# Editing a nanobody against a Streptomycetaceae secreted protein

The target is a secreted protein from Streptomycetaceae, or possibly one domain of it.

Target sequence: MATAAAAWATVLVRRHLIHAMVPLPTGQWLVQHKPNGPVQLLEGPAAILNLTASIQRQLRTARPDSR

Starting nanobody, numbered sequentially along the chain: EVQLVESGGGLVQPGGSLTLSCAASGFTPPDYTNAWYRQAPGKKRELVAAIASNGITSYMDSVKGRFTISRDNAKNSVYLQMNSLRAEDTAVYYCARREPGYSGGASWGQGTLVTVSS

Here is the predicted structure of the unmutated complex.
């Protein structure tokens, strides 16, 4: 779970879907969705995976080619 | 191995101020993420404040506006300025840091006691 969360954090940041994701010493994560935006604390790897799934769902429902 | 040493704890009256320091042994690159945690007797350790390598800061809700985390890379040190202290801030405070990268390890200090009491 921790390895998968780290891999997805890398993808989310590299794809500019999240501005920054920073792991903390306890396995918690700091997530900043937009530059200069609020920083969210996520408790562990499962929260990262849940965040990833939520973003993927948003991308599918927001696709402009719904034509 | 890098060692972290906390200092600055002590007894302080409610409403008072205290500055905690965390010095790292040896040269430390500026890309570490640093954090302060605290643990009161009988309670779980909790994040108090963090400062990421990219400058992002985060604070637990109960300390926002009262505590400030900062770092001085030239002195290889991280600080926690604590103002408007309350009895519920009484705890052992630990500094910790995490190596750069998503798979990096963590280092912890031994803790410094802060007691807020009349």
């Amino acid at each position: 779970m921790a390895t998968a969360a780290a891999a997805w954090a890398t993808v989310l940041v590299r794809r500019h879907l999240i501005h920054a994701m920073v792991p903390l010493p306890t396995g918690q994560w700091l997530v900043q969705h937009k530059p200069n935006g609020p920083v969210q604390l996520l408790e562990g790897p499962a929260a990262i995976l849940n965040l990833t799934a939520s973003i993927q769902r948003q991308l599918r429902t927001a696709r402009p080619d719904s034509r | 191995e890098v060692q972290l040493v906390e200092s600055g704890g002590g007894l302080v009256q409610p409403g008072g101020s205290l500055t905690l320091s965390c010095a790292a042994s040896g040269f430390t690159p500026p890309d570490y993420t640093n954090a302060w945690y605290r643990q009161a007797p009988g309670k779980k350790r909790e994040l108090v404040a963090a400062i990421a390598s990219n400058g992002i800061t985060s604070y637990m809700d109960s300390v926002k506006g009262r505590f400030t985390i900062s770092r001085d890379n030239a002195k290889n040190s991280v600080y926690l300025q604590m103002n408007s202290l309350r009895a519920e801030d009484t705890a052992v405070y630990y500094c910790a840091r995490r190596e750069p990268g998503y798979s990096g390890g963590a280092s912890w200090g031994q803790g410094t006691l802060v007691t807020v009491s009349s």

Every structure and binding outcome described here comes from computation, not from measurement.

## The CDR loops around target Val22 and Pro25

The first variant puts asparagine in place of the binder's Ile56 and tyrosine in place of its Ala106. Computed binding goes down against the starting design, which is the baseline until a variant beats it. Ile56, in CDR2, originally rests against target Gln32 and Val39, while Ala106, in CDR3, meets target Pro25. The variant cannot be placed reliably, so a cost from added polarity at 56 or bulk at 106 is only a guess.

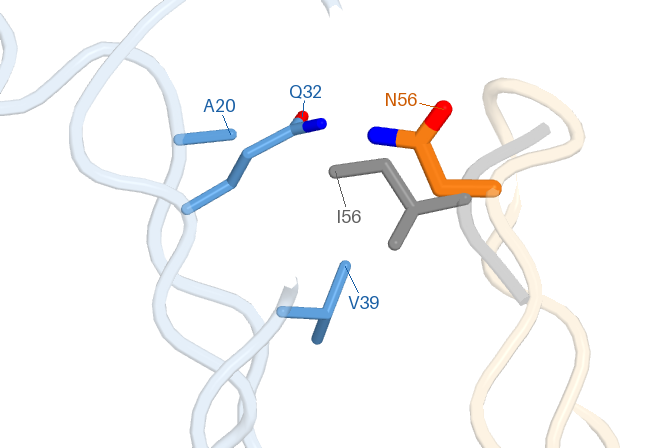
Asparagine (orange) in place of Ile56 (gray), overlaid on the baseline pose, with target Ala20, Gln32 and Val39 in blue. In every panel, a dashed line is a polar contact in that particular model; a bond that most other predictions lack is treated as absent in the text.

Next come valine in place of Thr33, leucine in place of Ala52, aspartate in place of Asn54 and glutamine in place of Tyr102. Together they send computed binding down. In the baseline, the first three positions cluster around target Val22, and Tyr102 lies against target Ala6, Ala9, Thr10, Pro23 and Trp29. With both patches altered and no dependable structure, the loss cannot be assigned to either.

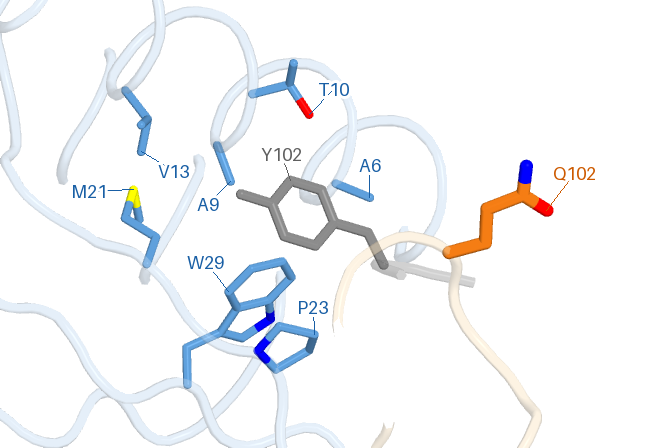
Glutamine in place of Tyr102, with target residues including Ala6, Pro23 and Trp29.

With leucine in place of Ile56 and histidine in place of Arg98, computed binding goes down. The binder's Arg98 normally runs along target Pro23, Leu24 and Pro25. A shorter, stiffer histidine may cover that stretch poorly, although the variant's own contacts are uncertain.

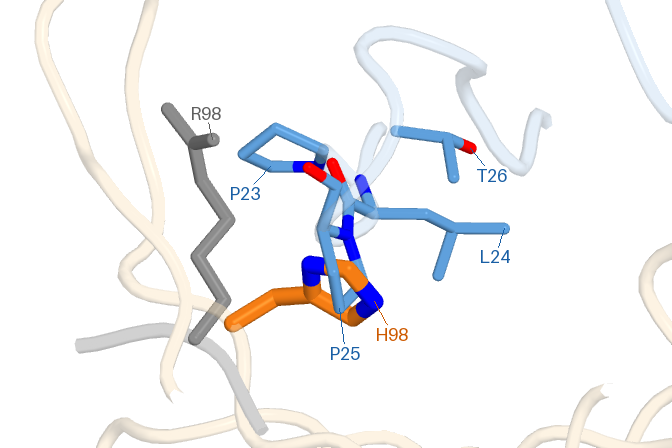
Histidine in place of Arg98, overlaid on the baseline pose beside target Pro23 through Thr26.

Another variant combines glutamine in place of Ala50, arginine in place of Ala52, threonine in place of Arg97 and phenylalanine in place of Tyr102. Its computed binding drops. In the baseline, Ala50 grazes target Leu24 and Leu30, Ala52 meets target Val22, and Arg97 skims target Pro25. Long polar side chains may fit badly where alanines faced nonpolar surface, but no clear binding arrangement emerges to confirm it.

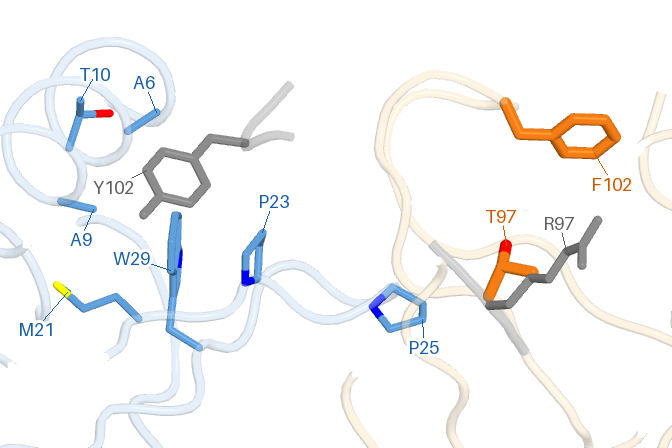
Phenylalanine in place of Tyr102 and threonine in place of Arg97, overlaid on the baseline pose near target Pro23, Pro25 and Trp29.

Leucine in place of Ala52, paired with proline in place of Tyr102, takes computed binding down. Leucine could crowd target Val22, while proline removes the aromatic ring beside target Trp29 and constrains the CDR3 backbone. Both ideas are tentative, because the nanobody's position is unresolved.

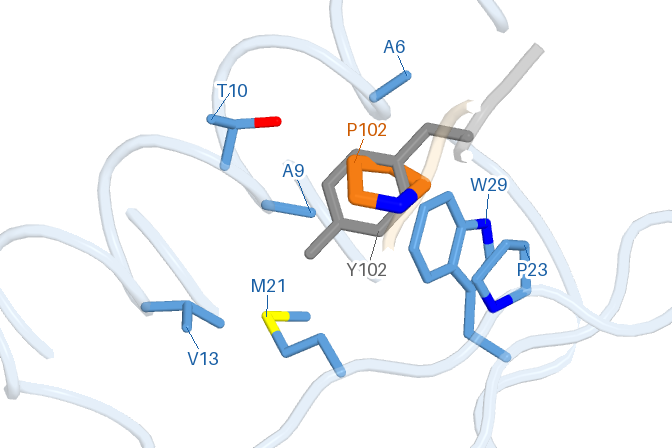
Proline in place of Tyr102, with target residues including Ala6, Pro23 and Trp29.

The next edits are valine in place of Thr33 and glutamine in place of Arg98, and computed binding falls. Valine is about the size of the threonine that touched target Val22, whereas glutamine gives up arginine's charge and some of its reach along target Pro23 to Pro25. That makes position 98 the likelier cause, though there is no trustworthy model to inspect.

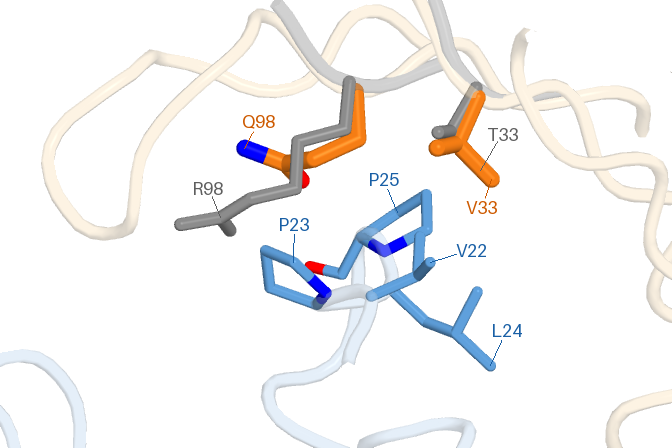
Glutamine in place of Arg98 and valine in place of Thr33, overlaid on the baseline pose along target Val22 through Pro25.

Putting aspartate in place of Ala52 and valine in place of Ile56 lowers computed binding. The first edit would bring a charge up to the target's nonpolar Val22, and the second trims the side chain facing target Gln32 and Val39. Either could hurt, but the new contacts cannot be read reliably. The starting design is still the baseline.

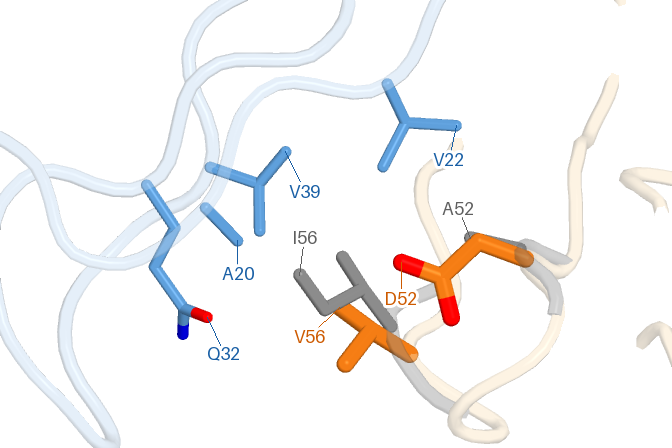
Valine in place of Ile56 and aspartate in place of Ala52, overlaid on the baseline pose with target Ala20, Val22, Gln32 and Val39.

## The target's Leu30 patch and Leu24 backbone

Now the binder gets tyrosine in place of Ser58 and valine in place of Ala106. Computed binding goes up sharply. Ser58 reached only target Leu30, but the tyrosine spreads across target Leu30, Val39 and Leu41, a hydrophobic patch well suited to a broad aromatic ring. Val106 keeps alanine's contact with target Pro25, while the binder's Tyr102 lets go of target Ala9, Thr10 and Pro23.

The wider coverage at position 58 is the most plausible source of the gain, although the edits are not tested separately. Both enter the new baseline.

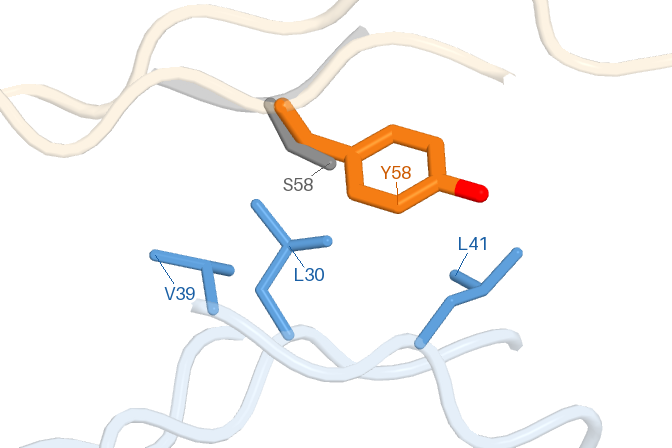
Tyrosine in place of Ser58, with target Leu30, Val39 and Leu41.

With tyrosine in place of Ile56 and valine in place of Arg98, computed binding goes down steeply. In this baseline, Arg98 both lies along target Pro23 to Pro25 and makes a hydrogen bond to the backbone of target Leu24, which a valine side chain cannot do. Tyrosine may also be too bulky beside target Gln32 and Val39. The modelled complex is too uncertain to distinguish these explanations.

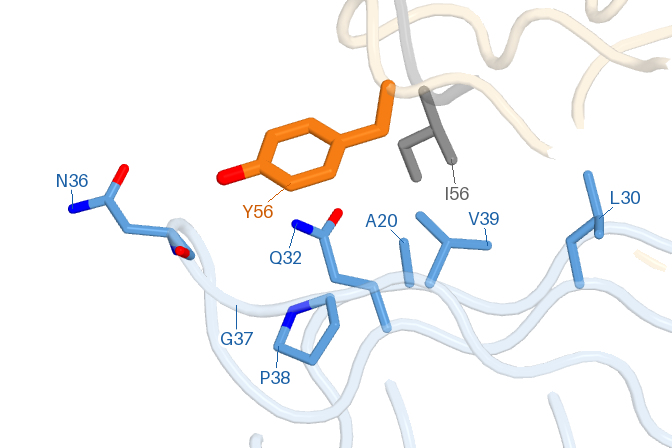
Tyrosine in place of Ile56, with target residues including Leu30, Gln32 and Val39.

Glutamate in place of Arg98 comes next, together with alanine in place of Val106. Computed binding declines. Glutamate still touches target Pro23, Leu24 and Pro25, but the backbone hydrogen bond is gone, as expected when a donor gives way to a carboxylate. Ala106 stays against target Pro25, and the binder's Trp108 gains contact there. Since the packing largely survives, the lost bond or reversed charge is a reasonable suspect.

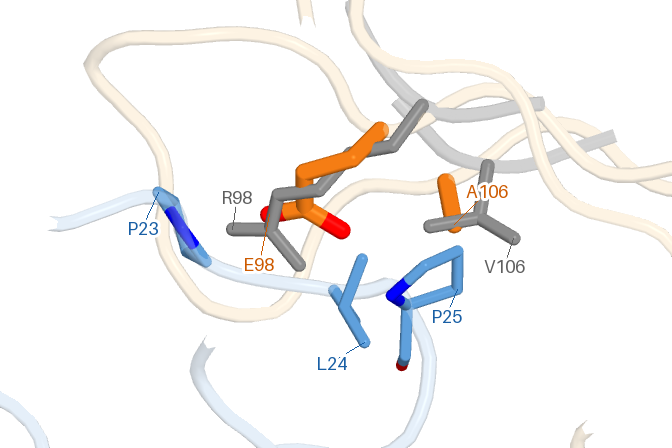
Glutamate in place of Arg98 and alanine in place of Val106, with target Pro23, Leu24 and Pro25.

## CDR1 and CDR2 beside target Val22 and Val39

This variant carries valine in place of Thr33, threonine in place of Asn54, leucine in place of Ile56 and alanine in place of Val106. Computed binding holds about level, and the baseline is kept. Val33 still meets target Val22, Leu56 target Gln32 and Val39, and Ala106 target Pro25. Position 54 loses only a faint touch on target Ala20 and Val22. Unless the edits offset one another, these positions tolerate modest swaps, which also points to Tyr58 more than Val106 for the earlier gain.

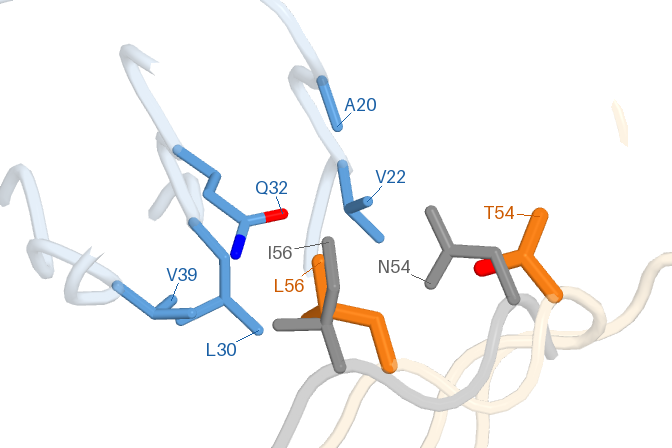
Leucine in place of Ile56 and threonine in place of Asn54, with target residues including Val22, Gln32 and Val39.

When valine in place of Thr33 is paired with isoleucine in place of Thr57, computed binding goes up. The contacts do not explain why: position 33 sits against target Val22 before and after, and position 57 still only brushes target Val39. Both edits trade threonine for a nonpolar side chain near a target valine, which may help, but Val33 has also appeared in variants that gained nothing. The pair joins the baseline.

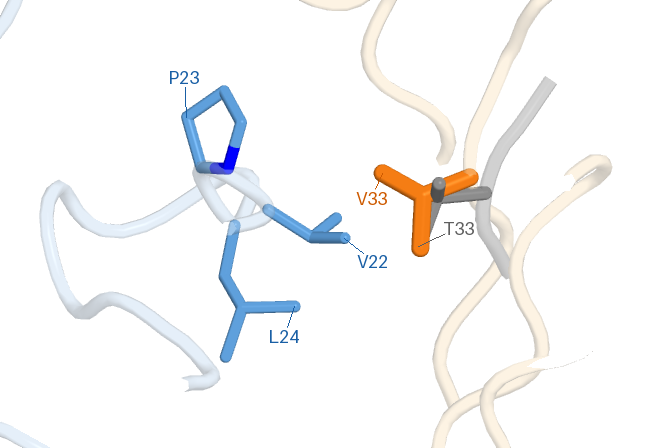
Valine in place of Thr33, with target Val22, Pro23 and Leu24.

## CDR3 and the target strand around Pro23

Valine in place of Arg98 and serine in place of Tyr102 bring computed binding down. Val98 keeps contact with target Leu24 and Pro25, but loses target Pro23 and the backbone hydrogen bond. Tyr102, which in this baseline leans on target Ala2, Thr3 and Ala6, becomes a serine with no lasting contact. A new hydrogen bond between the binder's Tyr37 and target Gln28 apparently does not make up the difference.

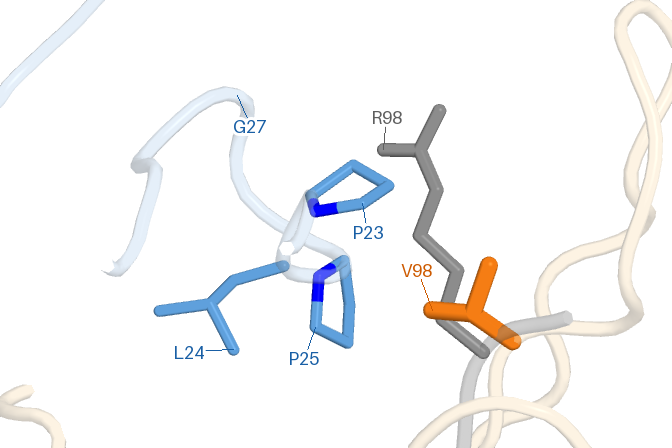
Valine in place of Arg98, with target Pro23, Leu24, Pro25 and Gly27.

The following variant has serine in place of Asn54, glutamine in place of Arg98, glycine in place of Tyr102 and lysine in place of Gly105. Here computed binding goes down. Gln98 follows target Pro23 to Pro25 as arginine did, yet makes no hydrogen bond to the target's Leu24 backbone. Glutamine can donate such bonds, so reach or geometry may be what it lacks. Ser54 and Gly102 give up their predecessors' contacts, and Lys105, like the glycine before it, finds no stable partner on the target.

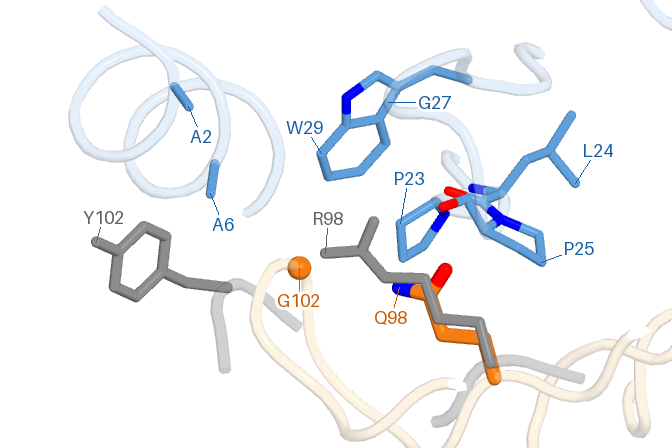
Glutamine in place of Arg98 and glycine in place of Tyr102, with target residues including Ala2, Ala6 and Pro23 through Pro25.

Next are valine in place of Asn34, serine in place of Asn54, leucine in place of Pro100 and glycine in place of Tyr102. Computed binding rises, and all four edits pass into the baseline. Pro100 had no consistent contact, whereas Leu100 settles against target Val22 and Pro23. Val34, Ser54 and Gly102 do not engage the target steadily. Elsewhere, the binder's Val33 and Leu47 gain contact with target Leu24, and its Ala52 parts from target Val22.

Leucine's new hydrophobic contact is the likeliest contributor, though it is not isolated. Because Ser54 and Gly102 also appear in the previous variant, the loss there more probably came from Gln98 or Lys105.

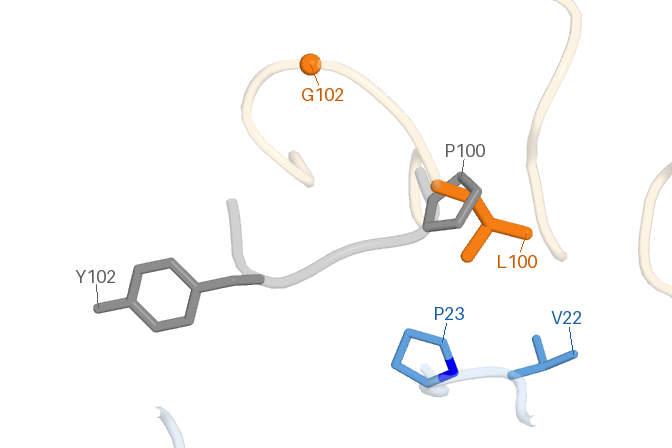
Glycine in place of Tyr102 and leucine in place of Pro100, with the earlier binder overlaid on the new pose beside target Val22 and Pro23.

With leucine in place of Ile56 and valine in place of Arg98, computed binding goes down. Leu56 keeps target Val39 and adds target Leu30. Val98 rests against target Leu24 and Pro25, but forfeits target Pro23 and the backbone hydrogen bond. The binder's Trp108 also picks up target Pro25 as its Ala96 loses it. Leu56 seemed tolerable in an earlier variant, so losing arginine is the more probable cause.

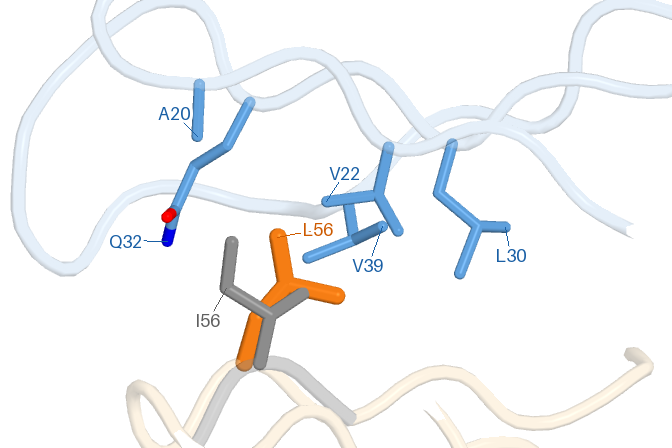
Leucine in place of Ile56, with target residues including Leu30, Gln32 and Val39.

## The interface as a whole

The best design carries Val33, Val34, Ser54, Ile57, Tyr58, Leu100, Gly102 and Val106. Its computed binding is far above that of the starting design, and its interface is predicted with moderate confidence.

Final sequence: EVQLVESGGGLVQPGGSLTLSCAASGFTPPDYVVAWYRQAPGKKRELVAAIASSGIIYYMDSVKGRFTISRDNAKNSVYLQMNSLRAEDTAVYYCARRELGGSGGVSWGQGTLVTVSS

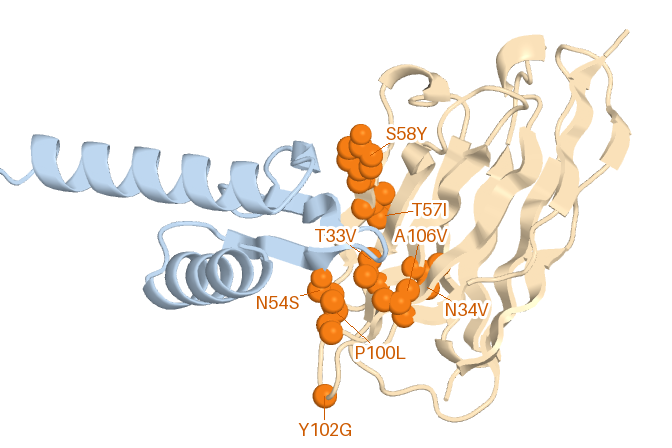
The final complex, with the target in pale blue, the binder in pale orange and side chains that differ from the start as orange spheres.

The predictions favor a binder that covers the target's nonpolar strand residues. That means an aromatic ring at binder position 58 across target Leu30, Val39 and Leu41, a leucine at 100 against target Val22 and Pro23, and a compact side chain such as valine at 33 beside target Val22 and Leu24. Isoleucine, or perhaps leucine, suits position 56 next to target Val39, and a small nonpolar residue suits 106 next to target Pro25. Each preference is inferred from edits made in combination.

They also favor keeping arginine at 98, where it lies against target Pro23 and Pro25 and forms a hydrogen bond to the backbone between them. Computed binding goes down in every variant that replaces it, whether with histidine, glutamine, glutamate or valine. The binder's unedited Tyr37 and Trp108 complete the interface at target Thr26, along with its Leu47 at target Leu24 and Leu41 and its Ala96 at target Pro25.

Besides the loss of Arg98, the predictions argue more tentatively against large or charged residues at binder position 52, and against asparagine or tyrosine at 56. The binder's Tyr102, despite its broad contacts at the start, appears dispensable in a design where Arg98 and Leu100 cover the target from Val22 to Pro25.